User: The target is a DUF3168 domain-containing protein from Pseudomonadota: MTNASFALQSAVFAALCADETMQSLVGVPPRLYDAVPPNPVFPYAVLGDGSETNAGTATEESSEHILTLTAWSQNGGHAESKSIADAIRFRLNNATLSLDGHALVDLRFVDCDYARQTDGETYSAKLRFRAVTEPI

The starting nanobody is: QVQLQESGGGLVQAGGSLRLSCAASGSILGLVYVGWYRQAPGKQRELVAHSIDPDNPKYADSVKGRFTISRDNAKNTVYLQMNSLKPEDTAVYYCNALVALRDYSFKFYWGQGTQVTVSS

In silico complex, binder last:
Amino acid sequence: MTNASFALQSAVFAALCADETMQSLVGVPPRLYDAVPPNPVFPYAVLGDGSETNAGTATEESSEHILTLTAWSQNGGHAESKSIADAIRFRLNNATLSLDGHALVDLRFVDCDYARQTDGETYSAKLRFRAVTEPI
Amino acid sequence: QVQLQESGGGLVQAGGSLRLSCAASGSILGLVYVGWYRQAPGKQRELVAHSIDPDNPKYADSVKGRFTISRDNAKNTVYLQMNSLKPEDTAVYYCNALVALRDYSFKFYWGQGTQVTVSS
């Protein structure tokens, strides 16, 4: 049986890779990374840190997940990173995803932080999502 | 060292069929996303077909009804069945996959391409 966190990450990446709006924003195929390559082409998005917490009871197994995605942009302001964040949010919030060995009970957008980096040219949008999974 | 290798290309008459294969080698857990892309001379690479699971393939409008993507997860191999081929399908075909590695990381790989030429 696949780990719930891994199954969730796999399904999220697959959904974003196949999304037409993501392809229009971060390339074909989309520049979506777990590990960012050296000298990446902007814009791109990356899976950030996350967590998994036991949300089960004595009689029912369940997990709560926090996952993050960060969009990176160098296009003269916040507009591009916000557009990518909006595309990610739109695809994932309330999404139905097929997880290997698990049911996705809920997937919800939590928040997004927008920032201009100290170089003055790089912009980021860091999204957080909360998910609940149960074993099948 | 993960590698994708395409095969099955060649010269075929219009109306004919070809089956492309893309075999993933190396120490992997599996293929998470698979896609076929093509590039004709002087044009940008374009999506032909992709799949996040075997029950939900998607196709470019230009190939719908003629091409079928499939995969054999036991062999880590992706296929593209191409029927009713037209001269406009002439291109180098590339497979692309998001691969789950044994250290539980994810990485995209491209194959080196296989030429398909459709004569009128």
């Amino acid at each position: 049986m696949t780990n719930a966190s891994f199954a969730l990450q796999s399904a999220v990446f697959a959904a974003l890779c196949a999304d037409e709006t993501m392809q229009s924003l971060v390339g074909v195929p989309p520049r979506l990374y777990d590990a960012v390559p050296p000298n990446p082409v902007f814009p791109y998005a990356v899976l950030g840190d996350g967590s998994e917490t036991n949300a089960g009871t004595a009689t029912e197994e369940s997990s709560e997940h926090i996952l993050t995605l960060t969009a990176w942009s160098q296009n003269g302001g916040h507009a591009e990173s916000k557009s990518i964040a909006d595309a990610i949010r739109f695809r994932l919030n309330n999404a139905t995803l097929s997880l290997d060995g698990h049911a996705l009970v809920d997937l919800r957008f939590v928040d997004c932080d927008y920032a201009r980096q100290t170089d003055g040219e790089t912009y980021s949008a860091k999204l957080r999502f909360r998910a609940v999974t149960e074993p099948i | 060292q993960v590698q994708l290798q395409e095969s099955g290309g060649g010269l075929v008459q219009a109306g004919g069929s070809l089956r492309l294969s893309c075999a993933a080698s190396g120490s992997i857990l599996g293929l998470v996303y698979v896609g076929w892309y093509r590039q004709a001379p002087g044009k940008q690479r374009e999506l032909v077909a992709h799949s996040i699971d075997p029950d939900n393939p998607k196709y470019a409008d230009s190939v719908k009804g003629r091409f079928t993507i499939s995969r054999d997860n036991a062999k880590n191999t992706v296929y593209l069945q191409m029927n009713s081929l037209k001269p406009e399908d002439t291109a180098v075909y590339y497979c692309n996959a998001l691969v789950a590695l044994r250290d539980y990381s994810f990485k995209f790989y491209w194959g080196q391409g296989t030429q398909v030429t459709v004569s009128s």

How does it sit?

Advisor: The structures and outcomes here are all computed predictions, untested by experiment. Numbering runs sequentially along each chain. The nanobody's three CDR loops lie against a target helix spanning Phe6 to Ala18, with CDR3 also reaching target Asp34. Framework residues Tyr37 and Trp110 meet a neighboring target loop around Pro29.

User: What happens if binder Phe106, in CDR3, goes to Gln?

Advisor: Predicted affinity decreases. Phe106 rests against target Phe6, Gln9, Ser10, Phe13 and Asp34, and its backbone hydrogen-bonds to Asp34. With Gln, the binder cannot be placed reliably. A flexible, polar chain is probably a poor substitute for a flat ring there.

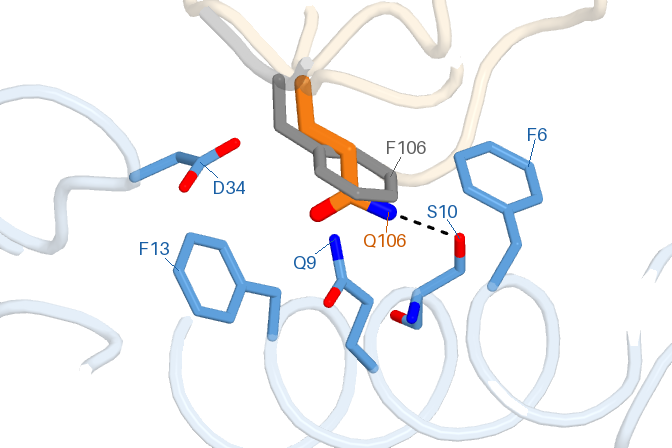
Phe106 to Gln, with the old side chain gray, the new one orange, and target Phe6, Gln9, Ser10, Phe13 and Asp34 blue. Only one of the repeated predictions is pictured each time, with dashes for its possible hydrogen bonds; the text follows the consensus of the predictions, so the two can differ.

User: And its neighbor, Ser105 to Asp?

Advisor: This also lowers predicted affinity. Ser105 only grazes target Asp34, and the variant's position is uncertain. Repulsion between two nearby carboxylates is a plausible cause.

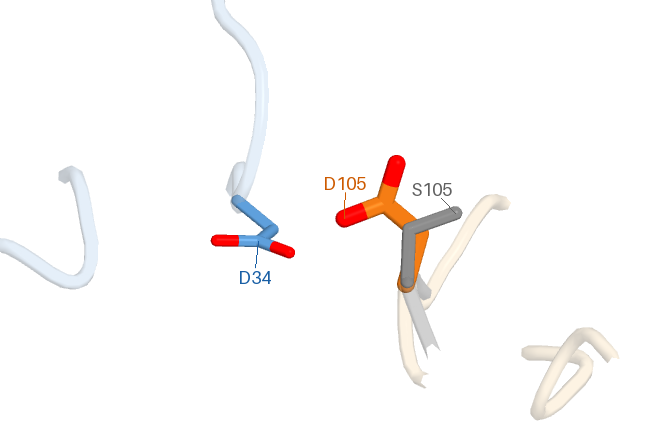
Ser105 to Asp, with target Asp34.

User: What about Tyr104 to Ile, also in CDR3?

Advisor: There is a decrease in predicted affinity. Tyr104 leans on target Phe6, but the Ile variant has no dependable binding arrangement, so the contacts leave the loss unexplained.

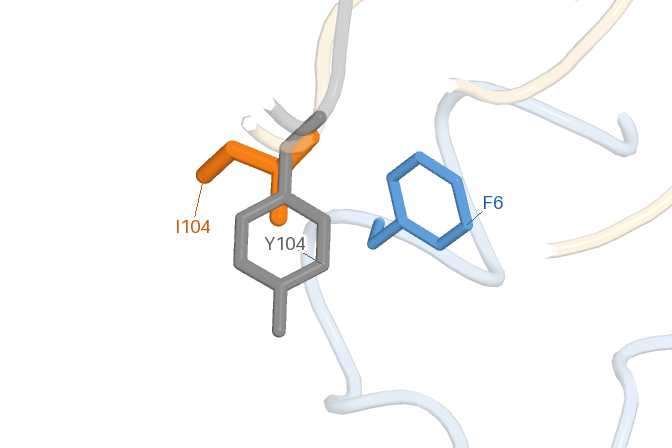
Tyr104 to Ile, with target Phe6.

User: How does Leu98 to Thr, earlier in that loop, fare?

Advisor: Predicted affinity drops. Leu98 makes a hydrophobic contact with target Phe13. Thr is shorter and more polar, so it may cover that ring poorly, though the modelled complex is too uncertain to tell.

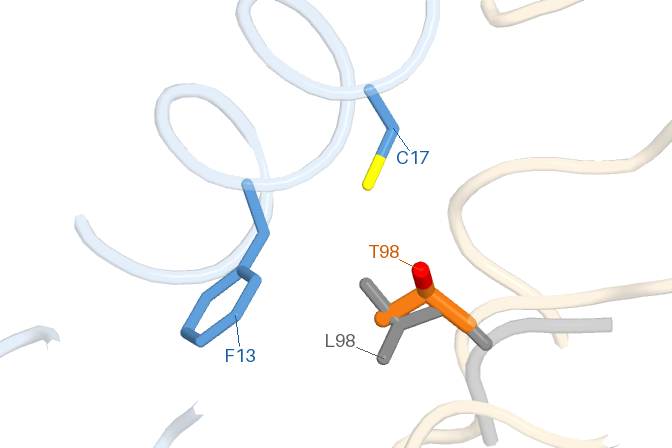
Leu98 to Thr, with target Phe13 and Cys17.

User: And Leu98 to Ile?

Advisor: Predicted affinity decreases again, and the binder's placement remains doubtful. Ile is as large and greasy as Leu, so hydrophobicity alone seems insufficient. Both Ile and Thr branch next to the backbone, which may suit the approach to target Phe13 less well than Leu's more distant fork.

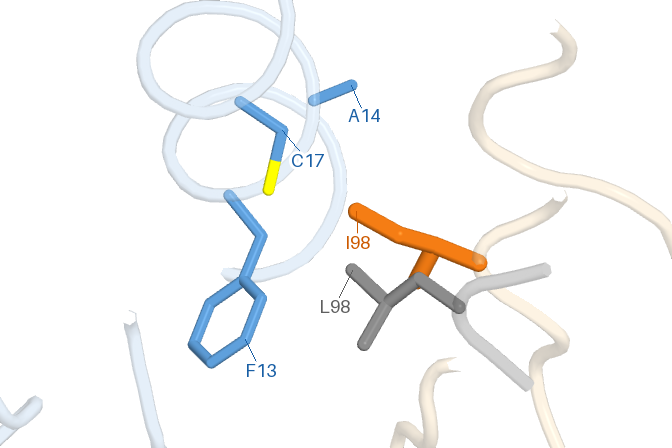
Leu98 to Ile, with target Phe13, Ala14 and Cys17.

User: What does Tyr104 to His do?

Advisor: It leaves predicted affinity about the same. His touches target Phe6 just as Tyr does, suggesting the larger ring and its hydroxyl are dispensable. The starting design remains the best design so far.

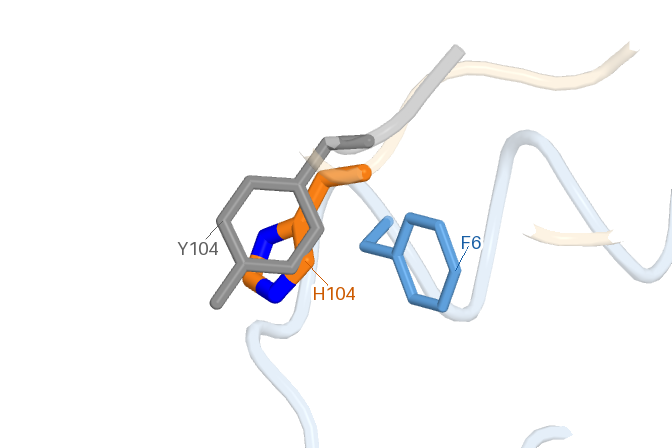
Tyr104 to His, with target Phe6.

User: Suppose Phe106 goes to Glu?

Advisor: Predicted affinity falls. As with Gln, no trustworthy arrangement emerges. Glu gives up the ring lying against target Phe6 and Phe13 and would bring a negative charge near target Asp34; either could hurt.

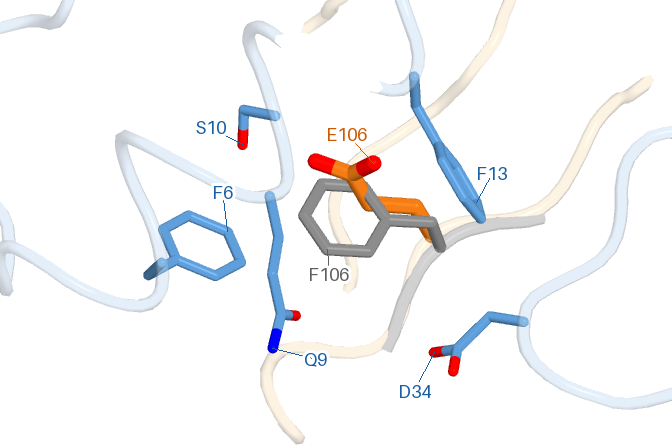
Phe106 to Glu, laid onto the earlier design's pose, with target Phe6, Gln9, Ser10, Phe13 and Asp34.

User: What about Ile52 to Val, in CDR2?

Advisor: Predicted affinity increases greatly, and this becomes the best design so far. Ile touches target Ala14, whereas Val touches both Ala14 and Ala18, although binder Val32 loses contact with target Ser10. Alanines leave a helix surface fairly flat, so a side chain one carbon smaller may settle against it more snugly.

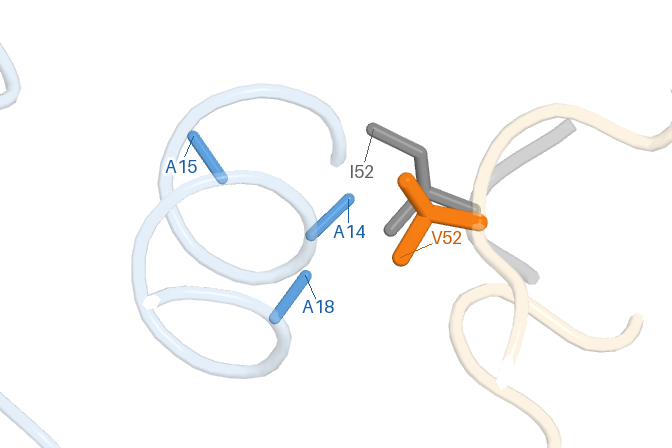
Ile52 to Val, with target Ala14, Ala15 and Ala18.

User: On that design, what does Phe108 to Trp do in CDR3?

Advisor: It brings a large increase in predicted affinity and is carried forward. Phe touches only target Cys17. Trp keeps that contact, adds target Pro29, Pro30 and Tyr33, and hydrogen-bonds to the backbone of target Leu32. Binder Tyr104 also picks up target Asn3. The broad indole likely helps by bridging helix and loop, and its NH offers a donor that Phe lacks.

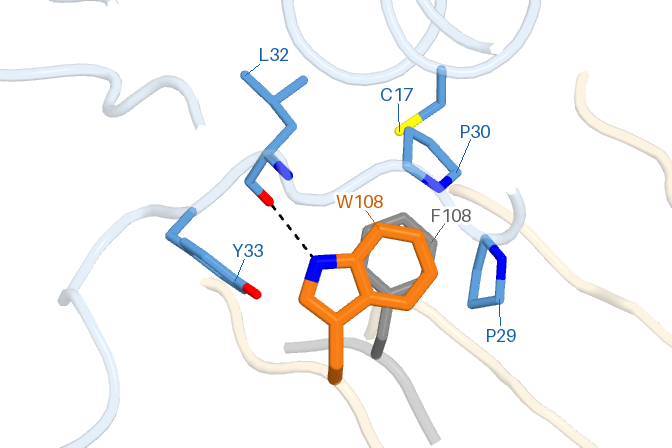
Phe108 to Trp, with target Cys17, Pro29, Pro30, Leu32 and Tyr33.

User: And now Tyr104 to Val?

Advisor: Predicted affinity holds steady, so Tyr stays. Val keeps target Phe6 and gives up Asn3, which apparently adds little. Since Val resembles Ile, the earlier loss is hard to blame on branching or the missing ring, though that step used a different parent design.

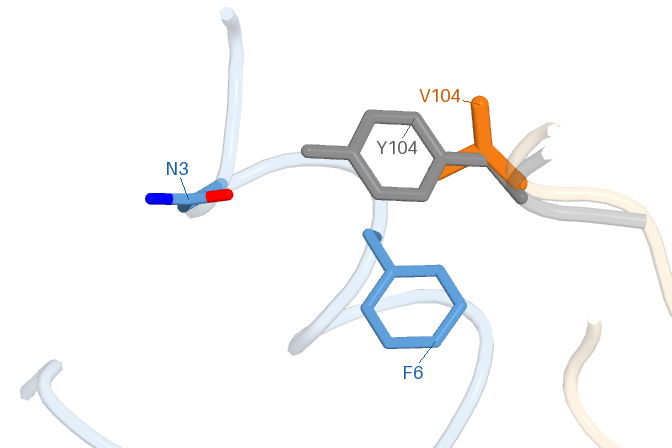
Tyr104 to Val, with target Asn3 and Phe6.

User: How about Arg102 to Pro, in CDR3?

Advisor: Predicted affinity is essentially unchanged, and Arg is retained. Neither residue makes lasting contact with the target, which may be why removing a charge and constraining the backbone matter so little here.

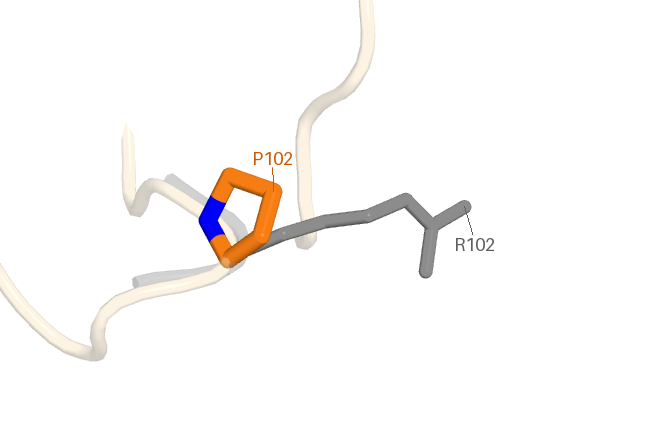
Arg102 to Pro, with no target residue close enough to be drawn.

User: What follows from Val32 to Ile, in CDR1?

Advisor: Predicted affinity increases, making this the best design so far. By now Val32 touches target Phe13 and Ala14. Ile keeps both and regains Ser10, so its extra carbon probably fills a small gap along the helix.

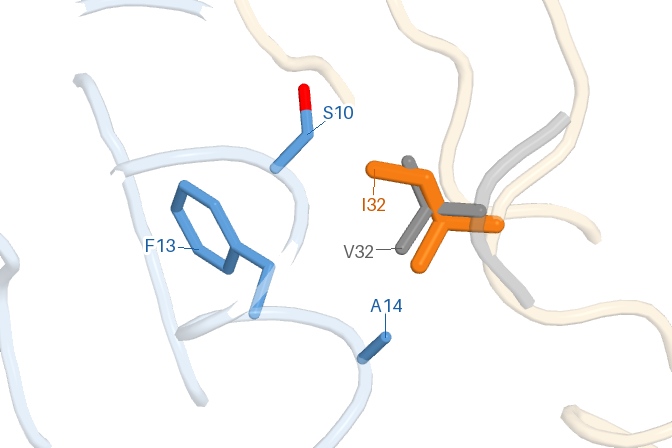
Val32 to Ile, with target Ser10, Phe13 and Ala14.

User: And Phe106 to His?

Advisor: Predicted affinity stays about level, so Phe is kept. His preserves the packing against target Phe6, Gln9, Ser10 and Phe13 and the backbone hydrogen bond to Asp34, while adding hydrogen bonds to Gln9 and Ser10. It no longer packs against Asp34, and binder Ile32 loses target Ser10, so gains and losses may cancel. Set beside Gln and Glu in the earlier design, this suggests that a flat ring matters and can be polar.

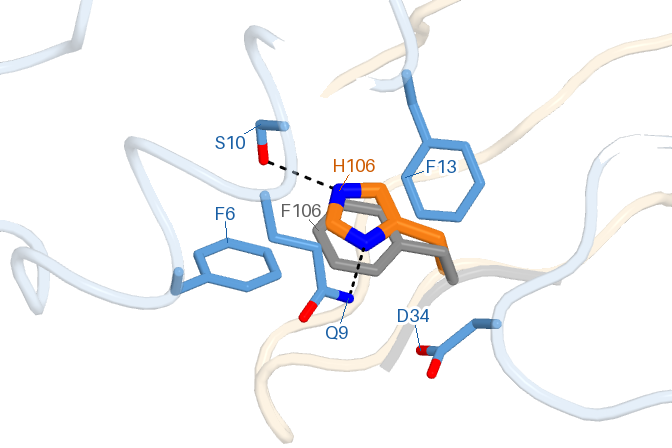
Phe106 to His, with target Phe6, Gln9, Ser10, Phe13 and Asp34.

User: What about Tyr104 to Thr?

Advisor: There is no real change in predicted affinity, and Tyr remains. Like Val, Thr touches target Phe6 but not Asn3. Even a small polar side chain seems adequate at this edge of the interface.

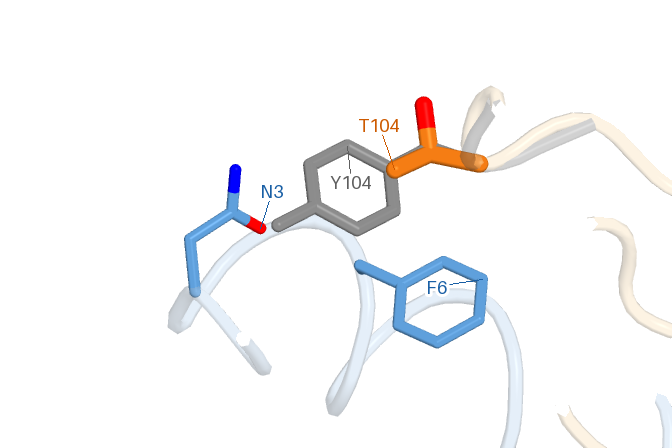
Tyr104 to Thr, with target Asn3 and Phe6.

User: How does binder Tyr33 to Leu, in CDR1, turn out?

Advisor: Predicted affinity decreases sharply, so the replacement is dropped. In the best design so far, this Tyr touches target Cys17, Pro29 and Pro30. Leu holds only Cys17, and binder Ile32 loses target Ser10. Aromatic rings pack well against prolines, and Leu probably lacks the reach and flat face to do the same.

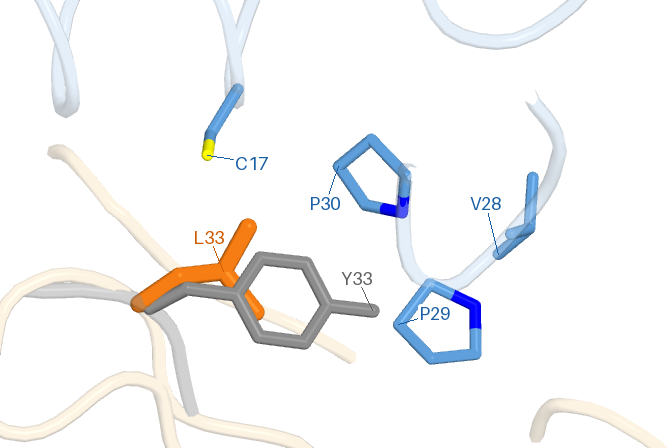
Binder Tyr33 to Leu, with target Cys17, Val28, Pro29 and Pro30.

User: And Ser105 to Gln?

Advisor: Predicted affinity hardly moves, and Ser stays. Ser skims target Asp34, while Gln brushes both Asp34 and Phe6. Tolerance of a larger, neutral residue fits the idea that Asp's difficulty here is its charge.

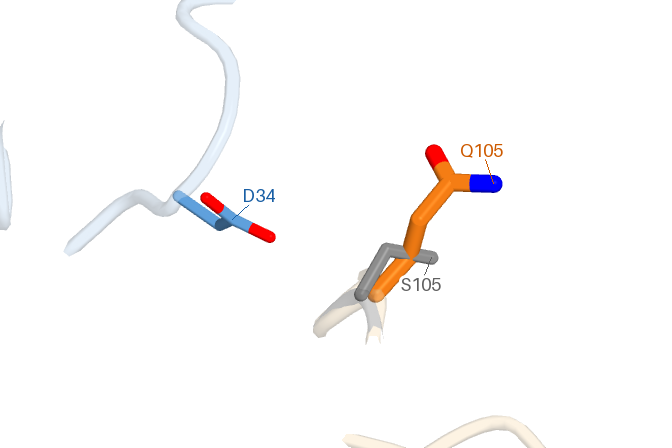
Ser105 to Gln, with target Asp34.

User: Which design comes out best overall?

Advisor: The one combining Ile52 to Val, Phe108 to Trp and Val32 to Ile. Its predicted affinity is far above the starting design's, and its interface is modelled with confidence.

Its sequence is: QVQLQESGGGLVQAGGSLRLSCAASGSILGLIYVGWYRQAPGKQRELVAHSVDPDNPKYADSVKGRFTISRDNAKNTVYLQMNSLKPEDTAVYYCNALVALRDYSFKWYWGQGTQVTVSS

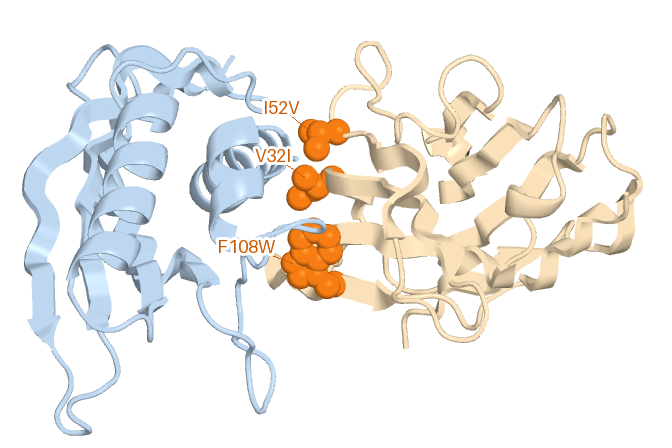
The final complex, with the target pale blue, the binder pale orange and the side chains that differ from the start as orange spheres.

User: So what does this target want from a binder?

Advisor: The predictions favor close, largely hydrophobic packing across the helix and adjoining loop. Binder Trp108 and Tyr33 supply broad aromatic faces linking target Cys17 to Pro29 and Pro30, with Trp also bonding to the loop's backbone. Binder position 106 favors a flat ring, Phe or His, beside target Phe6 and Phe13. Along the helix, exact size and shape appear to count: Val at binder position 52, Ile at 32 and Leu at 98.

Binder positions 102, 104 and 105 are more forgiving, though no replacement tried there increases predicted affinity. The predictions argue against acidic residues at binder positions 105 and 106 near target Asp34, Gln at 106, Ile or Thr at 98, Leu at 33 and, for unclear reasons, Ile at 104.